# Antibody Fv substitutions against a YmaF family protein

The target is a YmaF family protein from Eubacteriales.

Target sequence: MYARNKQPDHDQRPHVHEYRNETSVDDRHRHRMEGITGPVVQVGNSHIHYLCGSTSFDDGHRHFYTDYTGPARYSRDDSHFHEYNGYVAHAGDPLHVHKYHDKTGPAIYSHFY

Starting Fv, numbered sequentially along each chain: VH: EVQLQQSGPVLVKPGASVKISCKASGYPAYSSMIHWVRQSNGKSLEWIGRIESSYGFISYKHNFKDKASLTVDKSSSTAYMELHSLTSEDSAVYYCARNSFQYWGQGTTLTVSS VL: QAVVTQESALTTSPGETVTLTCRSSTGAITIFEALNWVQEKPDHLFTGLIAGKSHSYPGVPARFSGSLIGDKAALTITGAQTEDEAIYFCALITPYGVVFGGGTKLTVL

In silico complex, binder last:
């Protein structure tokens, strides 16, 4: 369920999300990405979150990544998640990248942390 | 390797408008968020705004809402900032930055002189 | 309306450990804030060092590390080198934009 047209983003409380995914297979391997997003960043009538970290160690290396999620996607119960997609930074031998595309987990609010 | 190439220095009179470009190369895809920042007299950095090209979100620092206009041409991997109604106080070096300030353009010097 | 404050200048010597700090007027910097560190070398050469308070970008020398110390974000250079002489900015990512600190000029002599 999407937020109503022209209403302010209704989840402006401080929060973060967990994320976990596997990258595309490139150069015959893949990596895991996992972590906790950065905080809310307001955009238009929605919000996004910062992602950064390093992948799992596979095939003798890791990849750094930094990105932003897409806007909040709300369910009927007003919980939400964010989609994210992009590329990890070059690494490995030969030098290569991987793609990723997944959804965050639900919001983790500051009063529960 | 990512490189951000900005358009060259600009000298204009008060009241003019200028459009600064920022072209990315090196990777087929990057974070879709582009920030614009200026530095006056080689001192502090002032954030101007950001544009997110995948969903089309644009945010400006409040004092730049009527000063700057941000756009992106996805087909050429080029972001643009147009600055309006220039005054001498807008003279600065202007930068684009991507990947949450990992990569910066070389800067575009804007001189507004009467 | 956050104001981000940094030391205006610090002096260190090659091989020494130096810590630069970054403080927000709106309160402690926690996991619910995002803060990046950026280096400006002579001739307007800007490069990101640290993302999200503690993640080093690829190619950043291992001597650079980001952390939280008390209410502040910190950039620590363990074993400073002469090429580390530069201006260091922190950037606080807020819901409504980005606020840069005033920058710390680090002298290494």
């Amino acid at each position: 369920m999407y937020a109503r047209n022209k209403q302010p983003d209704h989840d402006q409380r401080p929060h973060v999300h967990e994320y976990r995914n596997e990258t595309s297979v490139d150069d015959r391997h893949r990596h895991r990405m996992e972590g906790i997003t950065g905080p809310v960043v307001q955009v238009g009538n929605s919000h996004i979150h910062y992602l950064c970290g390093s992948t799992s160690f596979d095939d003798g290396h890791r990849h750094f990544y930094t990105d932003y999620t897409g806007p909040a996607r709300y369910s009927r119960d007003d919980s939400h998640f964010h989609e994210y997609n992009g590329y990890v930074a070059h690494a490995g031998d030969p030098l290569h990248v991987h793609k990723y595309h997944d959804k965050t987990g639900p919001a983790i609010y500051s009063h529960f942390y | 390797e990512v490189q951000l190439q900005q358009s060259g220095p600009v000298l204009v009179k008060p009241g003019a408008s200028v459009k600064i470009s920022c072209k990315a190369s090196g990777y087929p895809a990057y974070s879709s968020m582009i920030h614009w920042v200026r530095q006056s007299n080689g001192k502090s950095l002032e954030w101007i705004g950001r544009i997110e090209s995948s969903y089309g979100f644009i945010s400006y620092k409040h004092n730049f809402k009527d000063k700057a206009s941000l756009t992106v041409d996805k087909s050429s991997s080029t972001a643009y900032m147009e600055l309006h109604s220039l005054t001498s106080e807008d003279s600065a070096v202007y930068y684009c930055a991507r990947n949450s300030f990992q990569y910066w353009g070389q800067g575009t010097t804007l001189t507004v002189s009467s | 309306q956050a104001v981000v404050t940094q030391e205006s200048a610090l002096t260190t010597s090659p091989g020494e450990t130096v810590t630069l700090t970054c403080r927000s007027s709106t309160g402690a910097i926690t996991i619910f804030e995002a803060l990046n560190w950026v280096q400006e070398k002579p001739d307007h050469l800007f490069t990101g060092l640290i993302a999200g308070k503690s993640h080093s970008y690829p190619g950043v020398p291992a001597r650079f590390s980001g952390s939280l110390i008390g209410d502040k974000a910190a950039l620590t250079i363990t074993g400073a080198q002469t090429e580390d002489e530069a201006i260091y900015f922190c950037a606080l990512i807020t819901p409504y934009g980005v606020v840069f600190g005033g920058g710390t000029k680090l002298t290494v002599l």

All structures and binding outcomes here were computed, not measured.

## Contacts near target Thr66, Gln42 and Pro71

Step 1 combined heavy-chain Asn99Glu with light-chain Asn36Tyr and gave a poorer predicted binder than the start. Asn99 in CDR-H3 had rested against target Thr66, which Glu only grazed. Tyr36 in CDR-L1 gained a hydrogen bond and packing with target Tyr50, but the Fv moved and light-chain Phe32 lost target His15, Tyr109 and Ser110. The larger side chains may have unsettled the fit, though neither could be blamed alone. Both were dropped.

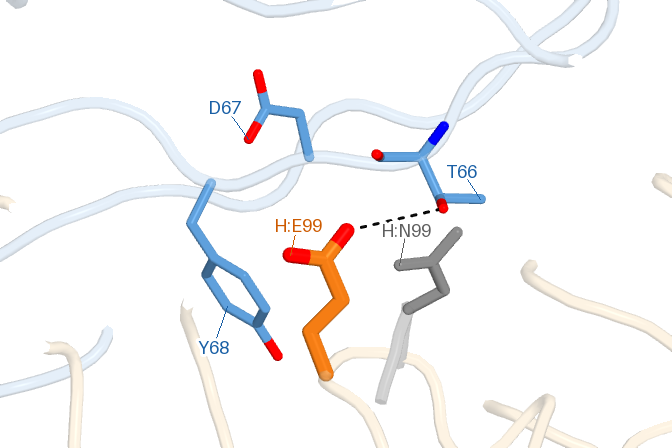
Heavy-chain Asn99Glu near target Thr66, Asp67 and Tyr68, with the old side chain gray, the new one orange and target residues blue. Throughout, dashed lines are the polar contacts of just the one model drawn; the text follows the consensus of the predictions, so the two can differ.

In step 2, light-chain Tyr96Gln left predicted binding about the same. The CDR-L3 ring had lain against target Gln42, whereas Gln hardly reached it. That packing seemed to contribute little, and Tyr96 stayed.

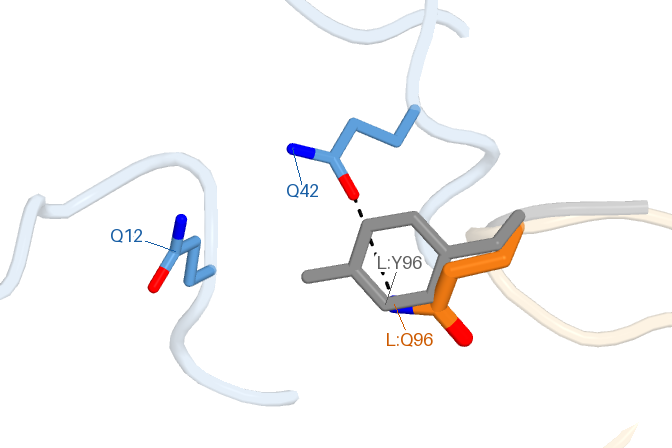
Light-chain Tyr96Gln with target Gln12 and Gln42.

Heavy-chain Tyr55Asn, in step 3, was predicted to weaken binding greatly. Tyr55 in CDR-H2 had covered target Gly70 and Pro71, and without it the Fv could not be placed reliably. Aromatic rings sit well against proline and exposed backbone, a surface that a small amide probably could not cover. Tyr55 was retained.

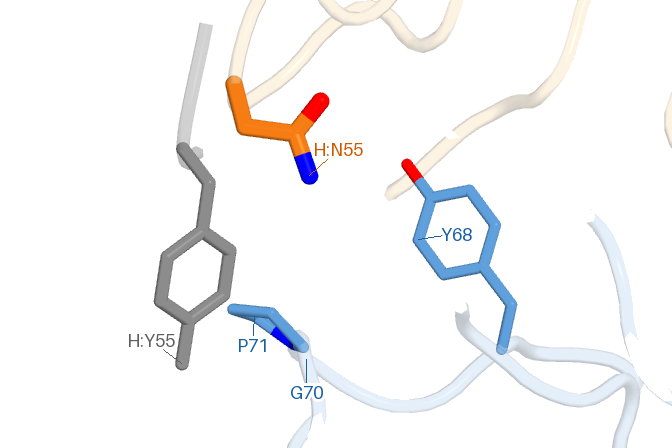
Heavy-chain Tyr55Asn beside target Tyr68, Gly70 and Pro71.

Step 4, light-chain Thr94Ala, was computed to be neutral. Either residue at this CDR-L3 position merely brushed target Val40. A hydrogen bond appeared between light-chain Tyr96 and target Gln12 without evident benefit, and the substitution was set aside.

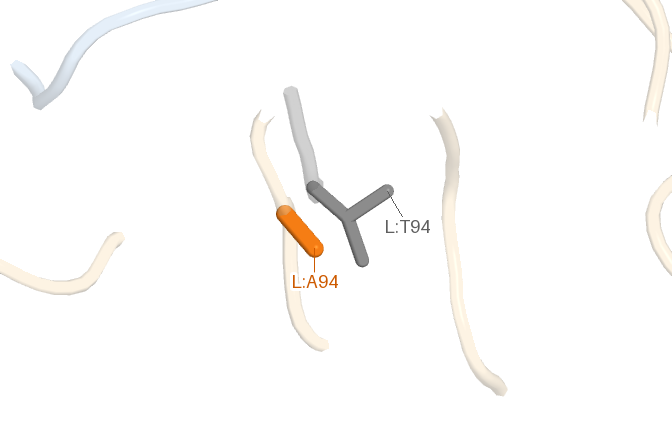
Light-chain Thr94Ala, with no target residue near enough to draw.

## The light-chain CDR-L1 and CDR-L2 contacts

Predicted binding was essentially unchanged by light-chain His55Asn in step 5. His55 in CDR-L2 had touched target Cys52 and Gly53, and the smaller Asn kept Cys52. The ring appeared dispensable, but the start remained the best design so far.

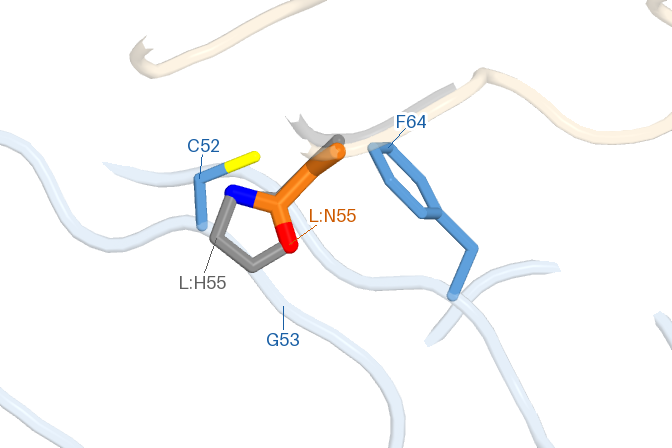
Light-chain His55Asn near target Cys52, Gly53 and Phe64.

Step 6 made light-chain Phe32Ser, which was predicted to bind about as tightly as the start. Phe32 in CDR-L1 had lain among target His15, Val16, Tyr109, Ser110 and Tyr113, while Ser made no lasting contact. Neighboring light-chain Glu33 settled against target Thr37 and Gly38. Either this compensated or the broad aromatic contact was worth less than it looked. Phe32 stayed.

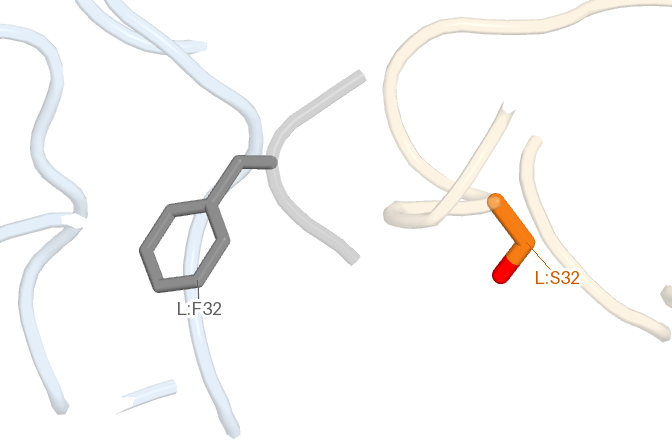
Light-chain Phe32Ser, with the old binder laid onto the new pose and no target residue near enough to draw.

## Around target Tyr50, Asp67 and Tyr68

Step 7 paired light-chain His55Asn with light-chain Val98Trp, and predicted binding was stronger. Val98 in CDR-L3 had made no consistent contact, but Trp lay against target Tyr50 and hydrogen-bonded to target Tyr68. Asn55 touched target Gly53. Elsewhere in the light chain, Asn36 gained a hydrogen bond to target Tyr50 and Ile93 met target Pro39 and Val41, while Ala34 lost its packing against that proline.

Since His55Asn alone had been neutral, the indole, with its broad face and hydrogen-bond donor, was the likelier source of the gain, although it was not tried alone. Both substitutions entered the best design so far.

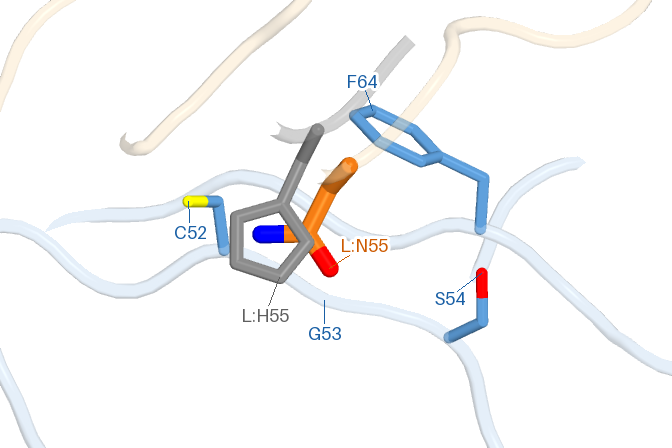
Light-chain His55Asn with target Cys52, Gly53, Ser54 and Phe64.

Heavy-chain Ser54Arg, in step 8, was computed to be favorable. Ser54 in CDR-H2 had not engaged the target. Arg formed a salt bridge with target Asp67 and hydrogen bonds to the backbone of target Tyr68 and Asn85. Its length and positive guanidinium group apparently suited this cluster of oxygen atoms, and it was carried forward.

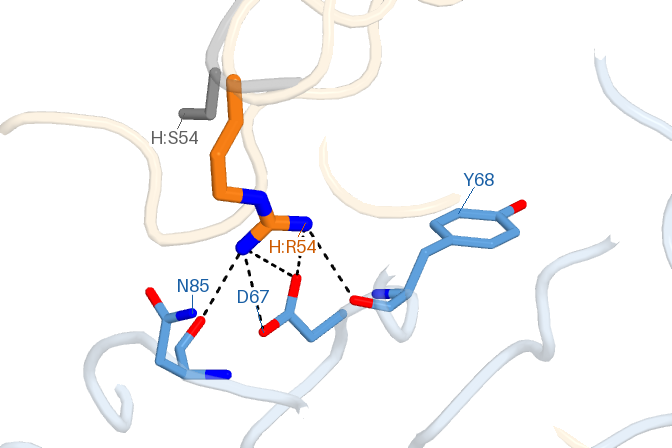
Heavy-chain Ser54Arg beside target Asp67, Tyr68 and Asn85.

With light-chain Asn36Lys in step 9, predicted binding was much weaker. Asn36 had hydrogen-bonded to target Tyr50, and the Lys variant had no dependable docked arrangement. A long, charged side chain may have been hard to accommodate beside that ring, so Asn36 was kept.

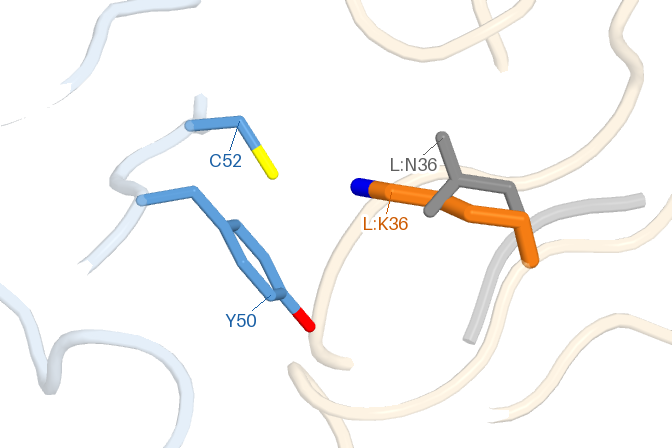
Light-chain Asn36Lys near target Tyr50 and Cys52.

## The heavy-chain loops and CDR-L3

Step 10 introduced heavy-chain Tyr30Thr/Phe57Asp and light-chain Tyr57Asn, producing a far poorer predicted binder than the best design so far. Heavy-chain Tyr30 in CDR-H1 had contacted target Phe64, Thr66 and Ala89. Heavy-chain Phe57 in CDR-H2 had covered target Val43, Ile48 and Pro71, and light-chain Tyr57 in CDR-L2 had met target Phe64. The variant could not be positioned with confidence. Putting small polar groups against these largely nonpolar surfaces was a plausible cause, but the individual effects were not separated. None was kept.

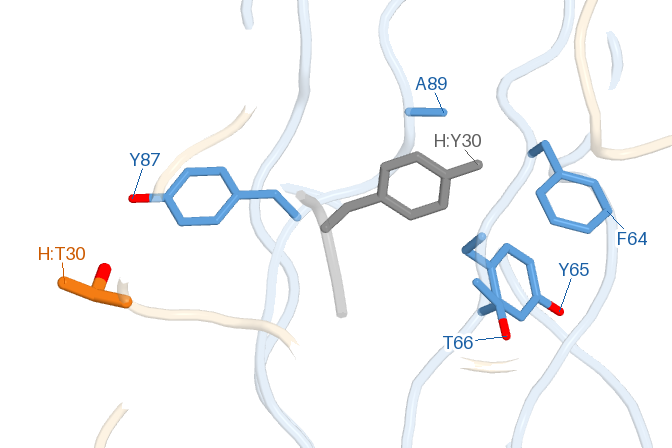
Heavy-chain Tyr30Thr near target Phe64, Thr66 and Ala89, with the variant laid onto the earlier design's pose.

In step 11, light-chain Ile93Val made no clear difference to predicted binding. Ile93 in CDR-L3 had reached target Pro39, Val41 and Tyr68, and the shorter Val held only Pro39. The extra reach seemed unimportant, and the substitution was not adopted.

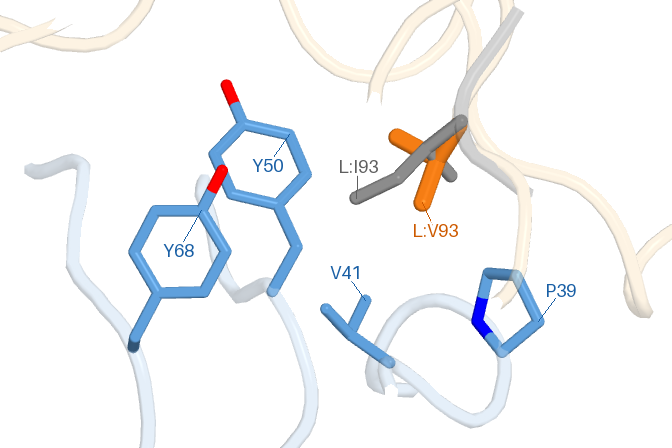
Light-chain Ile93Val among target Pro39, Val41, Tyr50 and Tyr68.

Step 12, heavy-chain Arg54Thr, was computed to be strongly unfavorable. The salt bridge to target Asp67 and the backbone hydrogen bonds to target Tyr68 and Asn85 disappeared, and heavy-chain Phe57 also lost target Ile48. Like the original Ser, Thr was uncharged and presumably too short to span the gap. Arg54 remained.

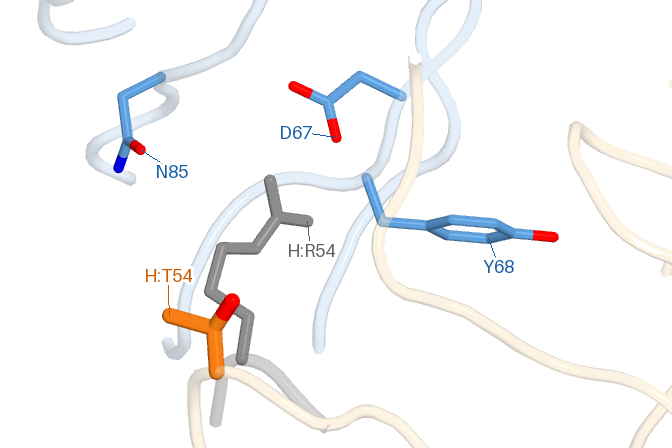
Heavy-chain Arg54Thr with target Asp67, Tyr68 and Asn85.

Heavy-chain Phe57Ser and light-chain Tyr96Ser together were predicted to weaken binding in step 13. Ser57 just skimmed target Val43, where Phe had covered target Val43, Ile48 and Pro71. Ser96 gave up an already faint contact with target Gln42. Because position 96 had tolerated Gln, the uncovered hydrophobic patch was the more probable explanation, though this was not isolated. Both were discarded.

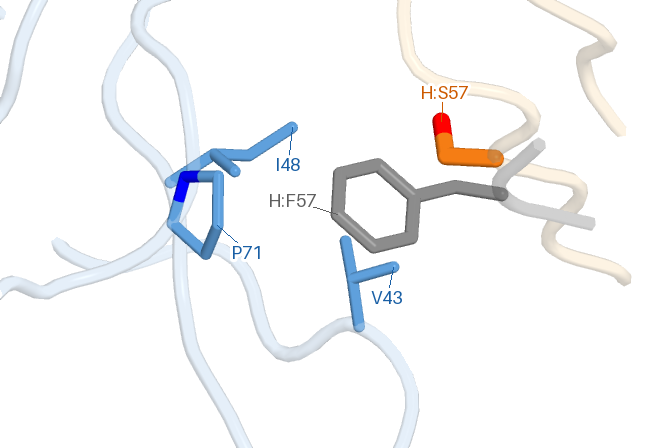
Heavy-chain Phe57Ser facing target Val43, Ile48 and Pro71.

Step 14 tried heavy-chain Tyr30Phe, and predicted binding held about level. Removing the hydroxyl left the ring without its regular contacts with target Phe64, Thr66 and Ala89, suggesting that they added little. Tyr30 stayed.

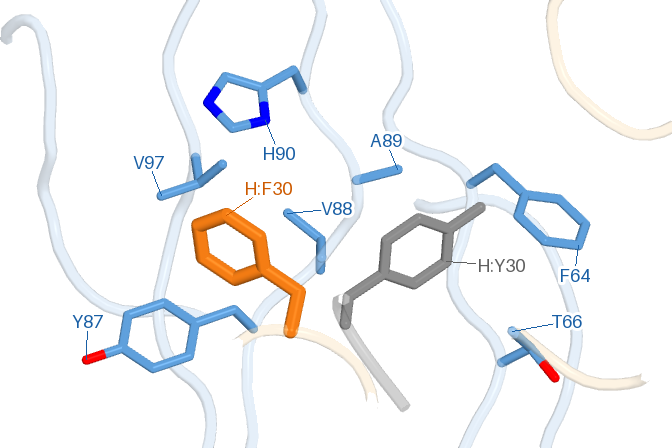
Heavy-chain Tyr30Phe near target Phe64, Thr66, Tyr87 and Ala89.

In step 15, heavy-chain Arg54Ala/Ser100Gly was predicted to bind much more weakly. Ala54 lost the salt bridge to target Asp67 and the nearby backbone hydrogen bonds. Ser100 in CDR-H3 had hydrogen-bonded to target Tyr50 and Thr66, which Gly scarcely contacted. Step 12 suggested that losing Arg could account for a drop this large, leaving the cost of Gly uncertain. Neither was retained.

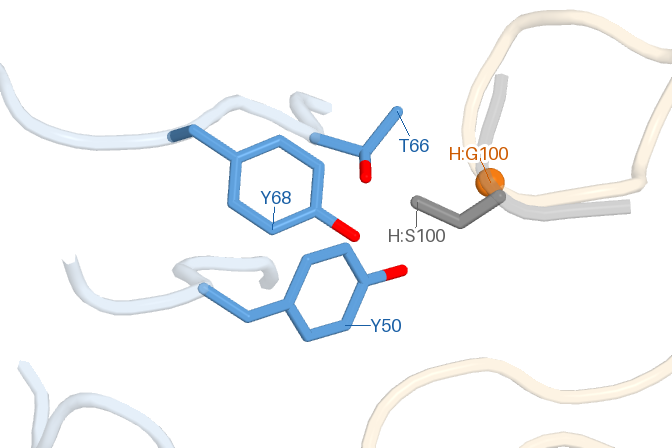
Heavy-chain Ser100Gly beside target Tyr50, Thr66 and Tyr68.

Step 16 joined heavy-chain Tyr30Thr with light-chain Ile29Val/Pro95Gly and was computed to be unfavorable. Thr30 kept target Ala89 and hydrogen-bonded to the backbone of target Thr66, but lost target Phe64. Light-chain position 29 stayed clear of the target. Gly95 in CDR-L3 preserved the main-chain hydrogen bond with target Gln42 but lacked the proline's packing.

Heavy-chain Ser31 gained contact with target Asp67, and light-chain Ala51 with target Phe64, while heavy-chain Arg54 lost its bond to the target Tyr68 backbone. Glycine may have loosened CDR-L3, but these mixed changes identified no single cause. The set was dropped.

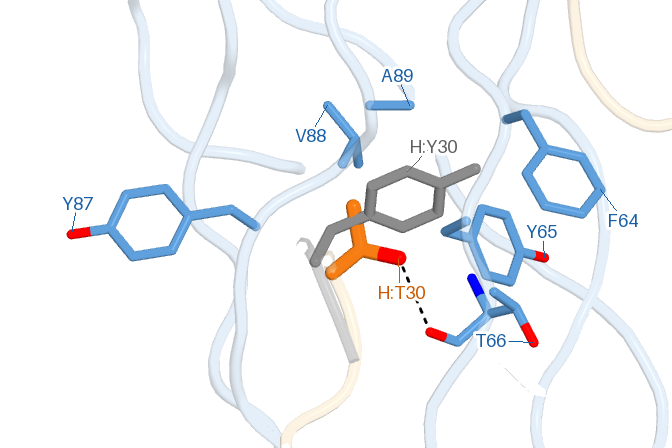
Heavy-chain Tyr30Thr with target Phe64, Thr66, Tyr87 and Ala89.

## The target surface from Gly38 to Cys52

Light-chain Ile93Leu, in step 17, was computed to be neutral. Leu kept target Pro39 and Val41 and exchanged target Tyr68 for Tyr50, while heavy-chain Tyr55 lost a hydrogen bond to target Asn85. As with Val, another aliphatic shape seemed acceptable, and Ile93 stayed.

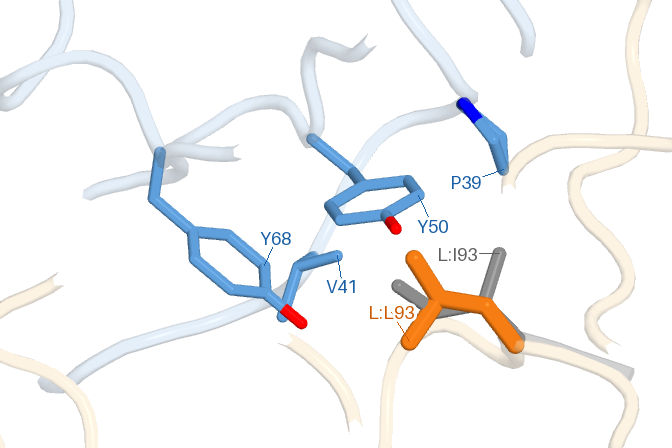
Light-chain Ile93Leu among target Pro39, Val41, Tyr50 and Tyr68.

Step 18 combined heavy-chain Asn99Asp with light-chain Ala34Phe/Tyr57Leu and was predicted to bind more tightly than the best design so far. Ala34 in CDR-L1 had only skirted the target, whereas Phe lay against target Gly38, Tyr50, Leu51 and Cys52. Leu57 preserved the contact with target Phe64. Asp99 gave up packing against target Thr66 and lightly touched target Tyr50 and Tyr68.

In the heavy chain, Met33 gained target Tyr50 and Glu52 hydrogen-bonded to target Tyr68. Meanwhile Tyr30 lost target Ala89, Arg54 its bond to the target Tyr68 backbone, and Ser100 its bond to target Tyr50. Phe34 filling unused space was an appealing explanation, but none of the substitutions was tested alone. All were carried forward.

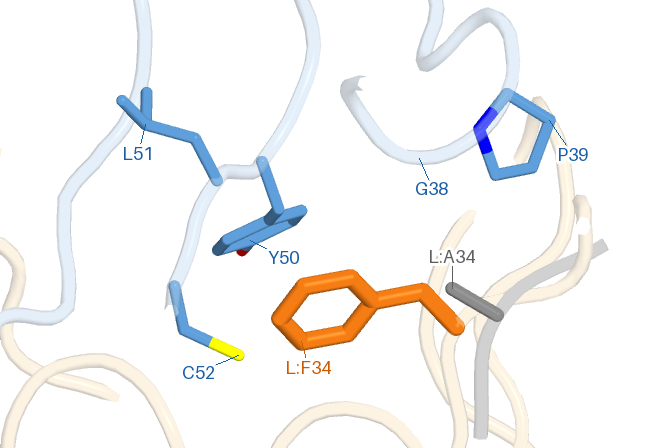
Light-chain Ala34Phe with target Gly38, Pro39, Tyr50, Leu51 and Cys52.

## What the predictions favor

The step 18 design was the best overall, a far better predicted binder than the start, with a confidently modelled interface. It carried heavy-chain Ser54Arg/Asn99Asp and light-chain Ala34Phe/His55Asn/Tyr57Leu/Val98Trp.

Its sequence: VH: EVQLQQSGPVLVKPGASVKISCKASGYPAYSSMIHWVRQSNGKSLEWIGRIESRYGFISYKHNFKDKASLTVDKSSSTAYMELHSLTSEDSAVYYCARDSFQYWGQGTTLTVSS VL: QAVVTQESALTTSPGETVTLTCRSSTGAITIFEFLNWVQEKPDHLFTGLIAGKSNSLPGVPARFSGSLIGDKAALTITGAQTEDEAIYFCALITPYGWVFGGGTKLTVL

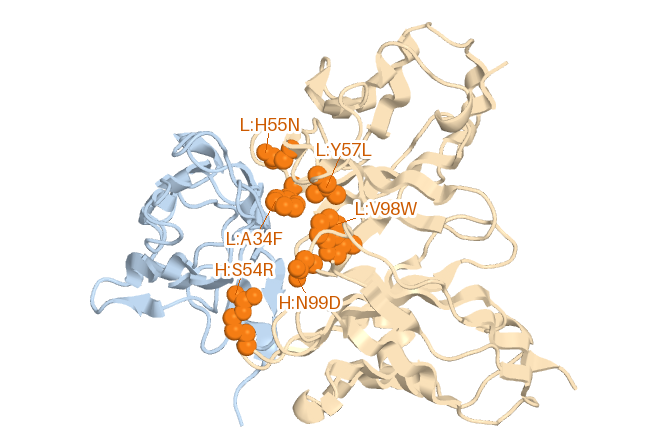
The whole final complex, with the target pale blue, the binder pale orange and side chains that differ from the start as orange spheres.

The clearest preferences lay in CDR-H2. The predictions favored a long, positive Arg at heavy-chain 54, reaching target Asp67 and the Asn85 backbone, and an aromatic Tyr at heavy-chain 55 over target Gly70 and Pro71. Evidence from combined substitutions also supported hydrophobic Phe at heavy-chain 57, against target Val43 and Ile48.

Around target Tyr50 and Tyr68, the favored design mixed nonpolar bulk with hydrogen bonds. Light-chain Phe34 and Trp98, each introduced alongside other substitutions, flanked target Tyr50. Heavy-chain Met33 touched both tyrosines, and heavy-chain Glu52 bonded to target Tyr68. Further out, heavy-chain Ser100 bonded to target Thr66, light-chain Pro95 paired with the target Gln42 backbone, and light-chain Leu57 and Pro58 covered target Phe64.

Light-chain 93 accepted Ile, Val or Leu, and the single substitutions at light-chain 32, 55, 94 and 96 and heavy-chain 30 mattered little. The predictions argued against short side chains at heavy-chain 54, trading the rings at heavy-chain 55 or 57 for small polar groups, and placing Lys at light-chain 36 beside target Tyr50.